# A nanobody against the McjB C-terminal domain, one swap at a time

The starting design was a nanobody modelled against the microcin J25-processing protein McjB C-terminal domain-containing protein. All structures and binding effects were computed, not measured. Residues are numbered sequentially along each chain, not by an antibody scheme.

Target: MSAQVTLDERALLPWWRRAVALCAVFAARLLVRLPPGRLRRVLTRVCRGARPAGAESAARAREAVVAVSLRCAGPYCLQRSVATALLCRLSGQWPDWCTGVRTEPFRAHAWVEAEGVPVGEDAAGLRGFRVLLRVSASGRRAG

Starting nanobody: QVQLQESGGGLVQPGGSLRLSCAASGTDYTFWVAGWYRQAPGKERELVASIILEDRINYAESVEGRFTISRDNVKNTLYLQMNSLKPEDTAMYYCRDFFRESWGQGTQVTVSS

In silico complex, binder last:
Amino acid sequence: MSAQVTLDERALLPWWRRAVALCAVFAARLLVRLPPGRLRRVLTRVCRGARPAGAESAARAREAVVAVSLRCAGPYCLQRSVATALLCRLSGQWPDWCTGVRTEPFRAHAWVEAEGVPVGEDAAGLRGFRVLLRVSASGRRAG
Amino acid sequence: QVQLQESGGGLVQPGGSLRLSCAASGTDYTFWVAGWYRQAPGKERELVASIILEDRINYAESVEGRFTISRDNVKNTLYLQMNSLKPEDTAMYYCRDFFRESWGQGTQVTVSS
């Protein structure tokens, strides 16, 4: 086992994690070009069979996305949230993918939640937001 | 790098109509939560109309019944049809994409005889 698993060791290396995160970022860039209803349907299909993501796992995924992409480190919350969810999906997990709005001041945002909590978001920044779209893993209710 | 460009403004008499357009530079823009603001001289910008996701539409009370917001996802263009224009509608009109927090440079609408 251990003597012949050099691919596993490379999968654990920082450069390999960066490469996978870049793939998720690229895929997300294409997906966010879709209209909202179509993107929701695509993500609903993609998340089938995944387990709900844990908070630490979702946070690491978001950090990887932000680390490899200047767009996702900046104001491109749609791409960041989709890339984060896709990266979790590659390890069999799915965070709640959310979009929402606030009316005072009028703002829109997209983020992910794990264990009921927004991941990597400023709590003050999400005050007053109402969720409009949510895509959750179907396995959340197995308890 | 991607900017919003408003067009369709101009001078019109009271009771007239104009159609404003907002196009994104580039092809990777889709308006998800978007709207039109206006700013008259000496006043703060006010939200005039908004469209949220598929078909949730809201209007400011001062323009309800007279203005219509719409979106063409194929052309990636946001529209504002303004009918029954009044002098108090005179302002610089801006479109905004609320997810990307982008503003355009604005298009002037002037309603006077």
């Amino acid at each position: 086992m251990s003597a012949q698993v050099t691919l596993d060791e490379r999968a654990l290396l920082p450069w390999w994690r960066r490469a996978v995160a870049l793939c998720a970022v690229f895929a997300a860039r294409l997906l966010v070009r879709l209209p909202p209803g179509r993107l929701r349907r695509v993500l609903t299909r993609v998340c089938r069979g995944a387990r709900p993501a844990g908070a630490e796992s979702a946070a690491r995924a978001r950090e990887a996305v932000v680390a490899v992409s200047l767009r996702c480190a900046g104001p491109y919350c749609l791409q960041r949230s989709v890339a984060t969810a896709l990266l979790c999906r590659l390890s069999g997990q799915w965070p709640d993918w959310c979009t929402g709005v606030r009316t005072e001041p009028f703002r829109a945002h997209a983020w992910v939640e794990a264990e009921g909590v927004p991941v990597g978001e400023d709590a003050a920044g999400l005050r007053g937001f109402r969720v409009l779209l949510r895509v959750s893993a179907s396995g959340r209710r197995a308890g | 790098q991607v900017q919003l460009q408003e067009s369709g403004g101009g001078l019109v008499q009271p009771g007239g109509s104009l159609r404003l357009s907002c196009a994104a530079s580039g092809t990777d823009y889709t308006f998800w939560v978007a709207g039109w603001y206006r700013q008259a001289p000496g006043k703060e910008r006010e939200l005039v109309a908004s469209i949220i996701l598929e078909d949730r539409i809201n209007y400011a009370e001062s323009v309800e019944g007279r203005f219509t917001i719409s979106r063409d996802n194929v052309k990636n263009t946001l529209y504002l049809q303004m009918n029954s224009l009044k002098p108090e509608d005179t302002a610089m009109y801006y479109c905004r994409d609320f997810f990307r927090e982008s503003w355009g440079q604005g298009t002037q609408v002037t309603v006077s005889s």

The nanobody's W32, in CDR1, lay against a hydrophobic patch around target P36 and L78, while F99, in CDR3, sat by target C77 and A108. Binder V33, L47, S50, I52 and F98 gathered around the target's loop residue F106. Salt bridges joined binder D28 to target R29 and binder E101 to target R107. Each step made one swap in the template, meaning the best design up to that point.

## 1. R96M

Binder R96, in CDR3, sat close to the like charge of target R107. With methionine there, the design ranked about level with the template, which stayed. M96 made no steady contact, and binder L47 came off target F106. The apparent repulsion had probably cost little.

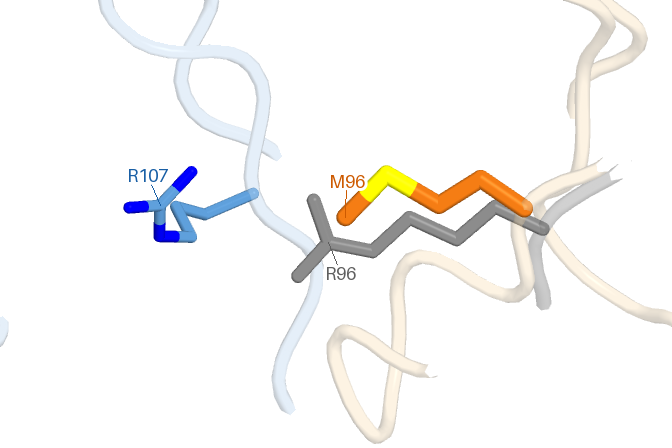
R96M beside target R107, with the old side chain gray, the new one orange and the target residue blue. Each close-up shows one of several predicted models, with close polar atoms joined by dashes; some don't hold up in repeat predictions, and the text doesn't count them.

## 2. R96K

The same arginine near target R107 became lysine. Predicted binding was essentially unchanged, and the swap was dropped. K96 found no lasting partner. Binder R100 settled against target Y76, while binder W32 lost its hydrogen bond to target L34 and binder L47 left target F106. Charge at position 96 seemed to matter little.

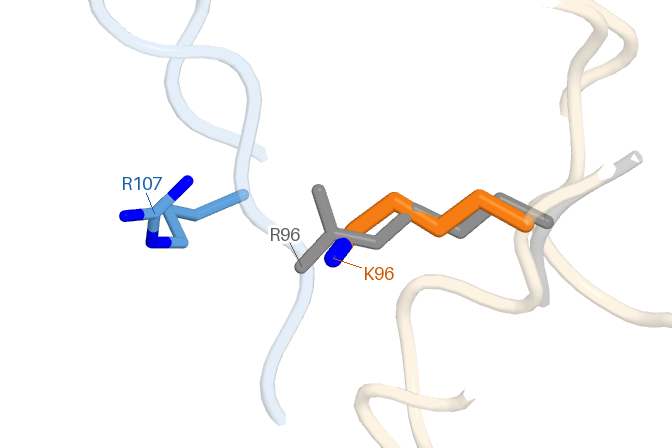
R96K beside target R107.

## 3. R100I

Isoleucine replaced CDR3's R100, which only grazed target V32 and Y76. This design ranked higher and became the template. I100 rested against Y76, and the binder's framework N73 reached target P35. A compact hydrophobic side chain probably suited the tyrosine ring better than a flexible, charged one.

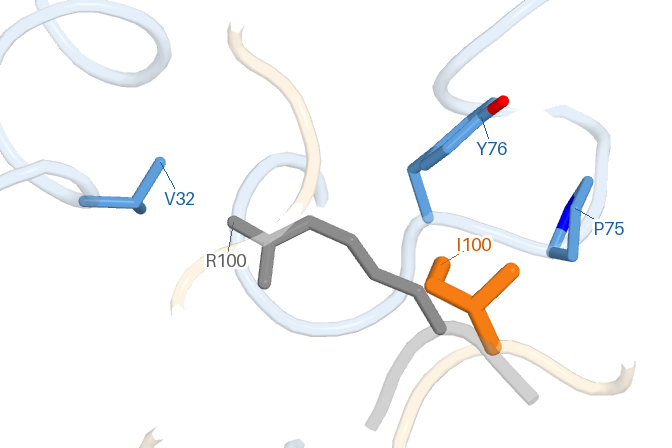
R100I with target V32, P75 and Y76.

## 4. F99L

Binder F99, then touching target C77, T99, A108, H109 and A110, was swapped for leucine. The result scored about the same and was not kept. L99 held on to C77, A108 and H109. Binder F98 lost a backbone hydrogen bond to target A108, but binder V2 met target Y76 and binder I100 met target P75, which may have compensated.

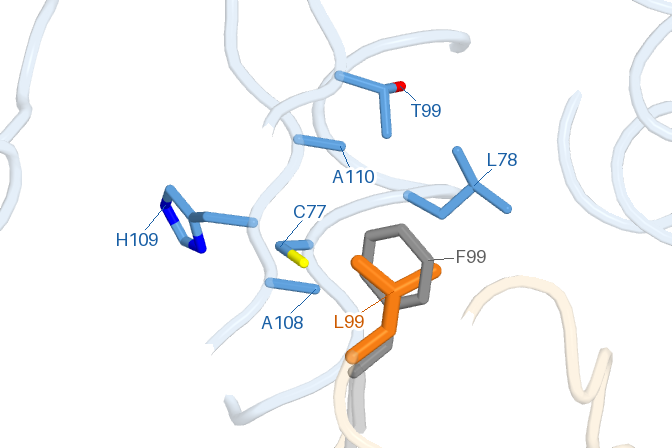
F99L among target C77, L78, T99 and A108 to A110.

## 5. F99Y

Tyrosine added a hydroxyl to the same ring, which lay against target C77, T99 and the A108 to A110 strand. The variant was predicted to bind more tightly and took over as the template. Y99 contacted target C77, L78, A108 and H109 and hydrogen-bonded to target T99. The likely advantage was a polar partnership gained while aromatic packing was preserved.

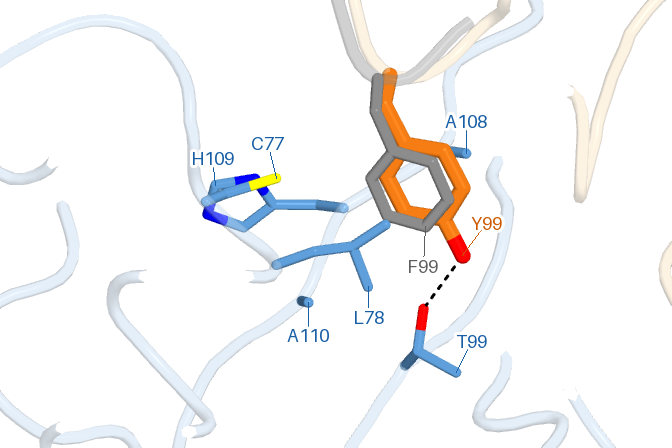
F99Y among target C77, L78, T99 and A108 to A110.

## 6. W32V

Binder W32 hydrogen-bonded to the backbone of target L34 and lay across P35, P36, L39, L78 and W97. With valine in its place, the design scored far below the template and was discarded. V32 in the binder reached only target P36, and binder D28 lost its contacts with target R71 and Y76. Valine was presumably too short to cover the patch, and its side chain cannot donate a hydrogen bond.

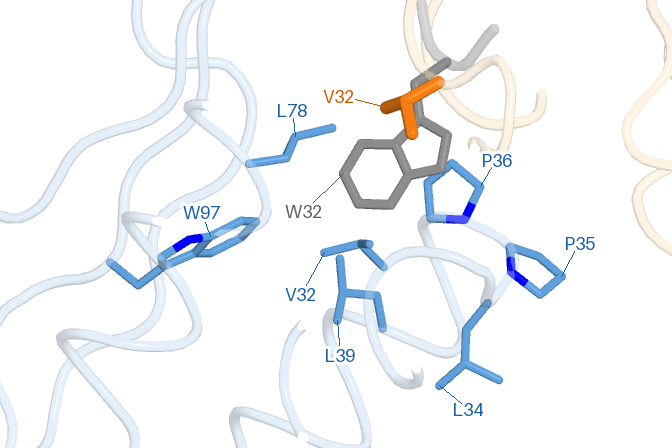
W32V facing target L34, P35, P36, L39, L78 and W97.

## 7. F98M

CDR3's F98 leaned on target F106 and R107 and shared a backbone-to-backbone hydrogen bond with A108. Methionine here scored above the template and was carried forward. M98 kept those interactions and also packed against A108, while binder L47 and S50 regained target F106. A flexible side chain may have let the binder close more snugly around that ring.

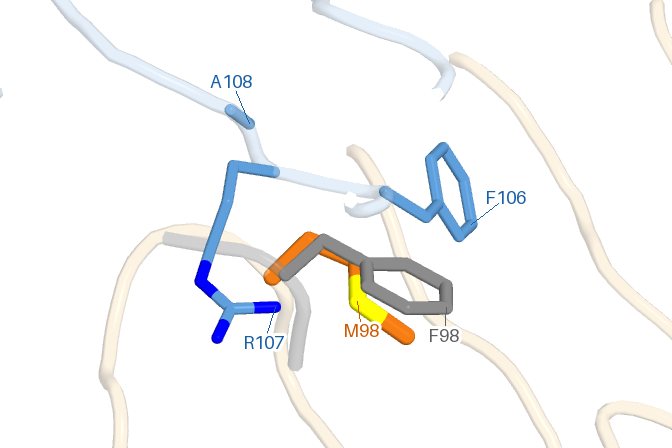
F98M against target F106, R107 and A108.

## 8. S50Y

Tyrosine replaced CDR2's S50, another neighbour of target F106. The ranking hardly moved, so serine stayed. Y50 also touched F106 but found no further partner, suggesting that extra bulk had little to add there.

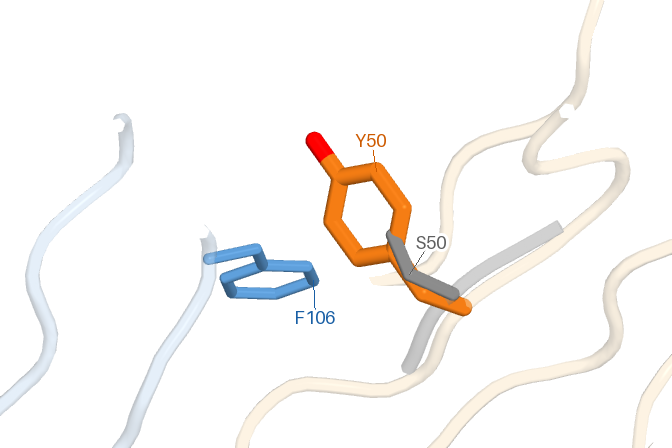
S50Y beside target F106.

## 9. W32V

The valine swap was repeated on the template carrying M98, where binder W32 still bonded to target L34 and covered the patch around P36. Binding was predicted to be far weaker, and tryptophan was retained. The variant could not be placed reliably on the target, so its contacts could not be read. Loss of the large ring remained the likely cause.

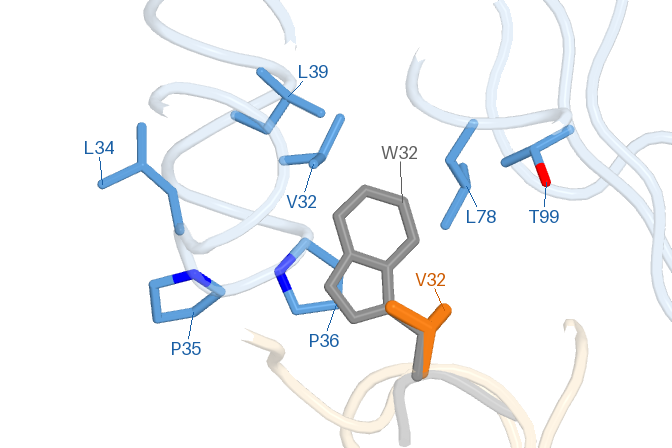
W32V, laid onto the earlier design's pose, with target L34, P35, P36, L39 and L78.

## 10. L53F

CDR2's L53, nestled against target P36, L132 and L133, became phenylalanine. The two designs ranked alike, and the template stood. F53 touched the same residues, while binder E54 and N73 lost their packing against target P36 and P35, respectively. Leucine apparently covered this surface adequately.

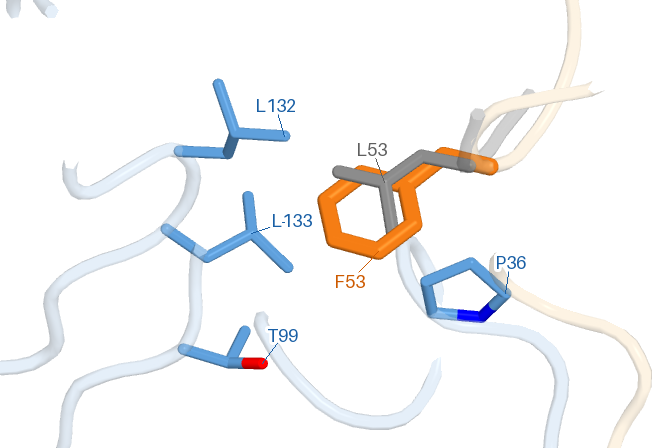
L53F with target P36, T99, L132 and L133.

## 11. I57L

Binder I57, in CDR2, had no persistent contact with the target. Swapping it for leucine made no appreciable difference to the ranking, and isoleucine remained. L57 was equally unengaged, which probably explains the result.

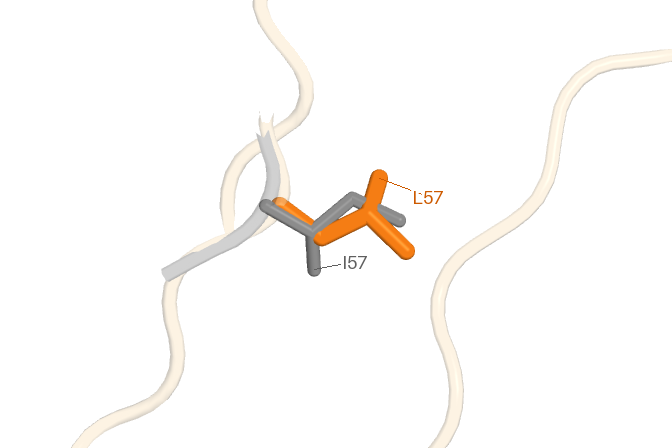
I57L, with no target residue close enough to be drawn.

## 12. D28G

Glycine removed the side chain of CDR1's D28, which formed salt bridges with target R29 and R71. The variant scored on a par with the template and was not adopted. G28 merely brushed target R33. The bridges may have been worth little, as often happens when water competes for charged groups.

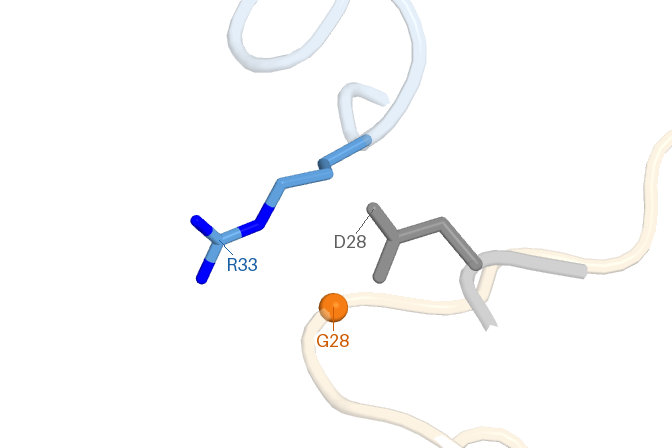
D28G near target R33, with the old binder laid onto the new pose.

## 13. W32Y

Tyrosine was tried in place of binder W32, with its bond to target L34 and broad packing around P36. Predicted binding held about steady, leaving the template in place. Y32 kept the hydrogen bond and most of the packing, adding target L34 but missing W97. Elsewhere, binder V2 and T30 gained contacts while D28, N73 and I100 lost some. Another aromatic hydrogen-bond donor could apparently do tryptophan's job.

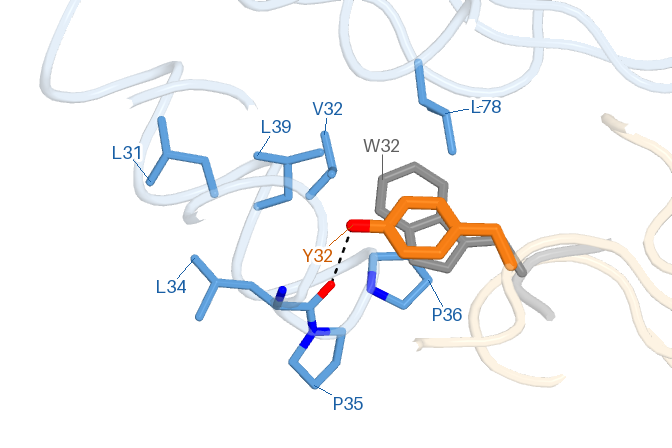
W32Y facing target L34, P35, P36, L39 and L78.

## 14. D28S

Binder D28, paired with target R29 and R71, was changed to serine. This design ranked alongside the template and was set aside. S28 lay against target R33, and binder V2 and T30 gained hydrogen bonds to target Y76 and R33, though some packing on target P35 and P36 was lost. Together with glycine, serine suggested that the negative charge was dispensable.

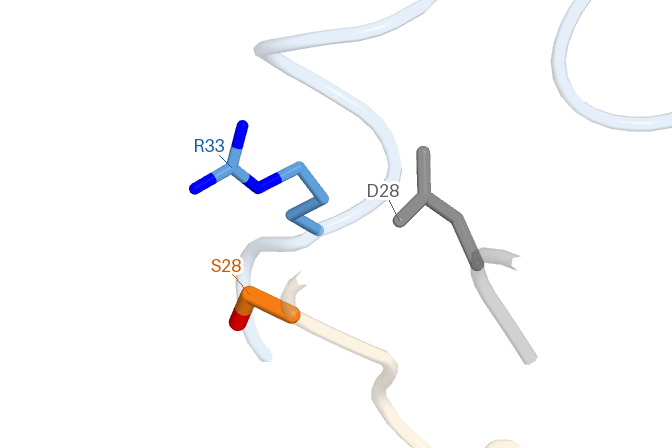
D28S near target R33, with the old binder laid onto the new pose.

## 15. L53M

Methionine replaced binder L53 against target P36, L132 and L133. No real change in predicted binding followed, so leucine was kept. M53 had the same partners, and this surface seemed to accept hydrophobic side chains of several shapes.

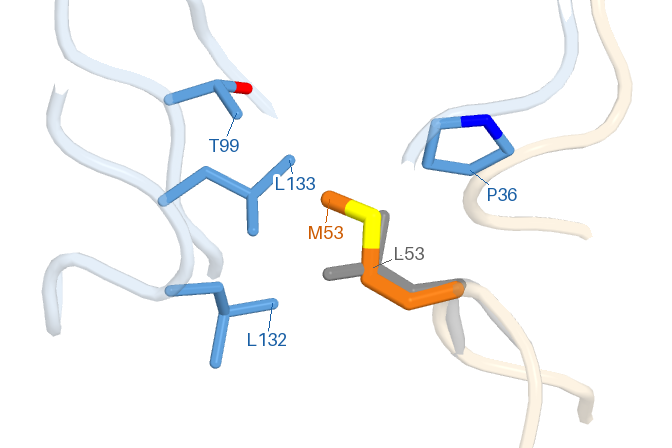
L53M with target P36, T99, L132 and L133.

## 16. Y99V

Binder Y99, hydrogen-bonded to target T99 and seated against C77, L78, A108 and H109, became valine. The design ranked far lower and was rejected. V99 touched only target L78. Binder W32 picked up target T99 but lost P35 and its bond to L34, and binder N73 also left P35. Since leucine had been tolerated earlier, the likely problem was valine's short, branched shape more than the missing ring.

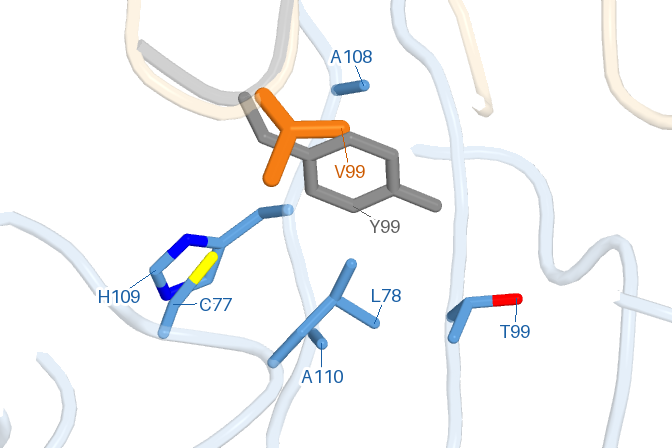
Y99V among target C77, L78, T99 and A108 to A110.

## The final design and what the target wants

The best design carried R100I, F99Y and F98M. It ranked far above the start, and its interface was predicted with confidence.

Final nanobody: QVQLQESGGGLVQPGGSLRLSCAASGTDYTFWVAGWYRQAPGKERELVASIILEDRINYAESVEGRFTISRDNVKNTLYLQMNSLKPEDTAMYYCRDMYIESWGQGTQVTVSS

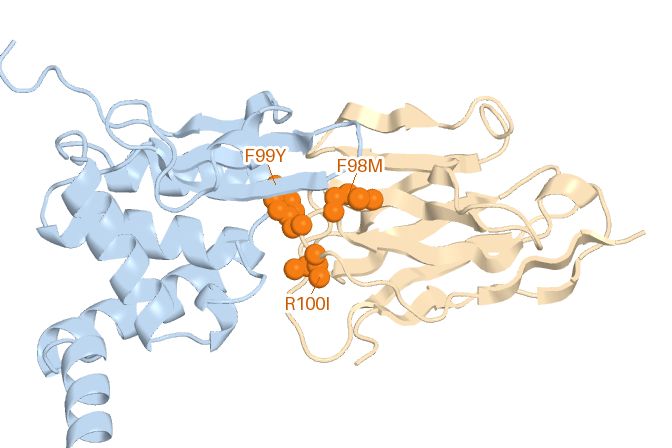
The final complex, with the target pale blue, the binder pale orange and the side chains that differ from the start as orange spheres.

The predictions favored an interface anchored by binder positions 32 and 99. Position 32 called for a large aromatic, tryptophan or tyrosine, able to cover the patch around target P36 and hydrogen-bond to the L34 backbone. Position 99 needed enough reach to meet target C77, A108 and H109, and tyrosine, which also bonded to target T99, did best. Beside it, the predictions preferred a flexible methionine at 98, against target F106 to A108, and a hydrophobic isoleucine at 100, against target Y76.

Binder position 53 accepted each hydrophobic residue tried, and the swaps at 28, 50, 57 and 96 offered no predicted gain. Overall, well-fitted packing and well-placed hydrogen bonds appeared to count for more than charge pairing. The thing to avoid was cutting either anchor down to a short side chain such as valine.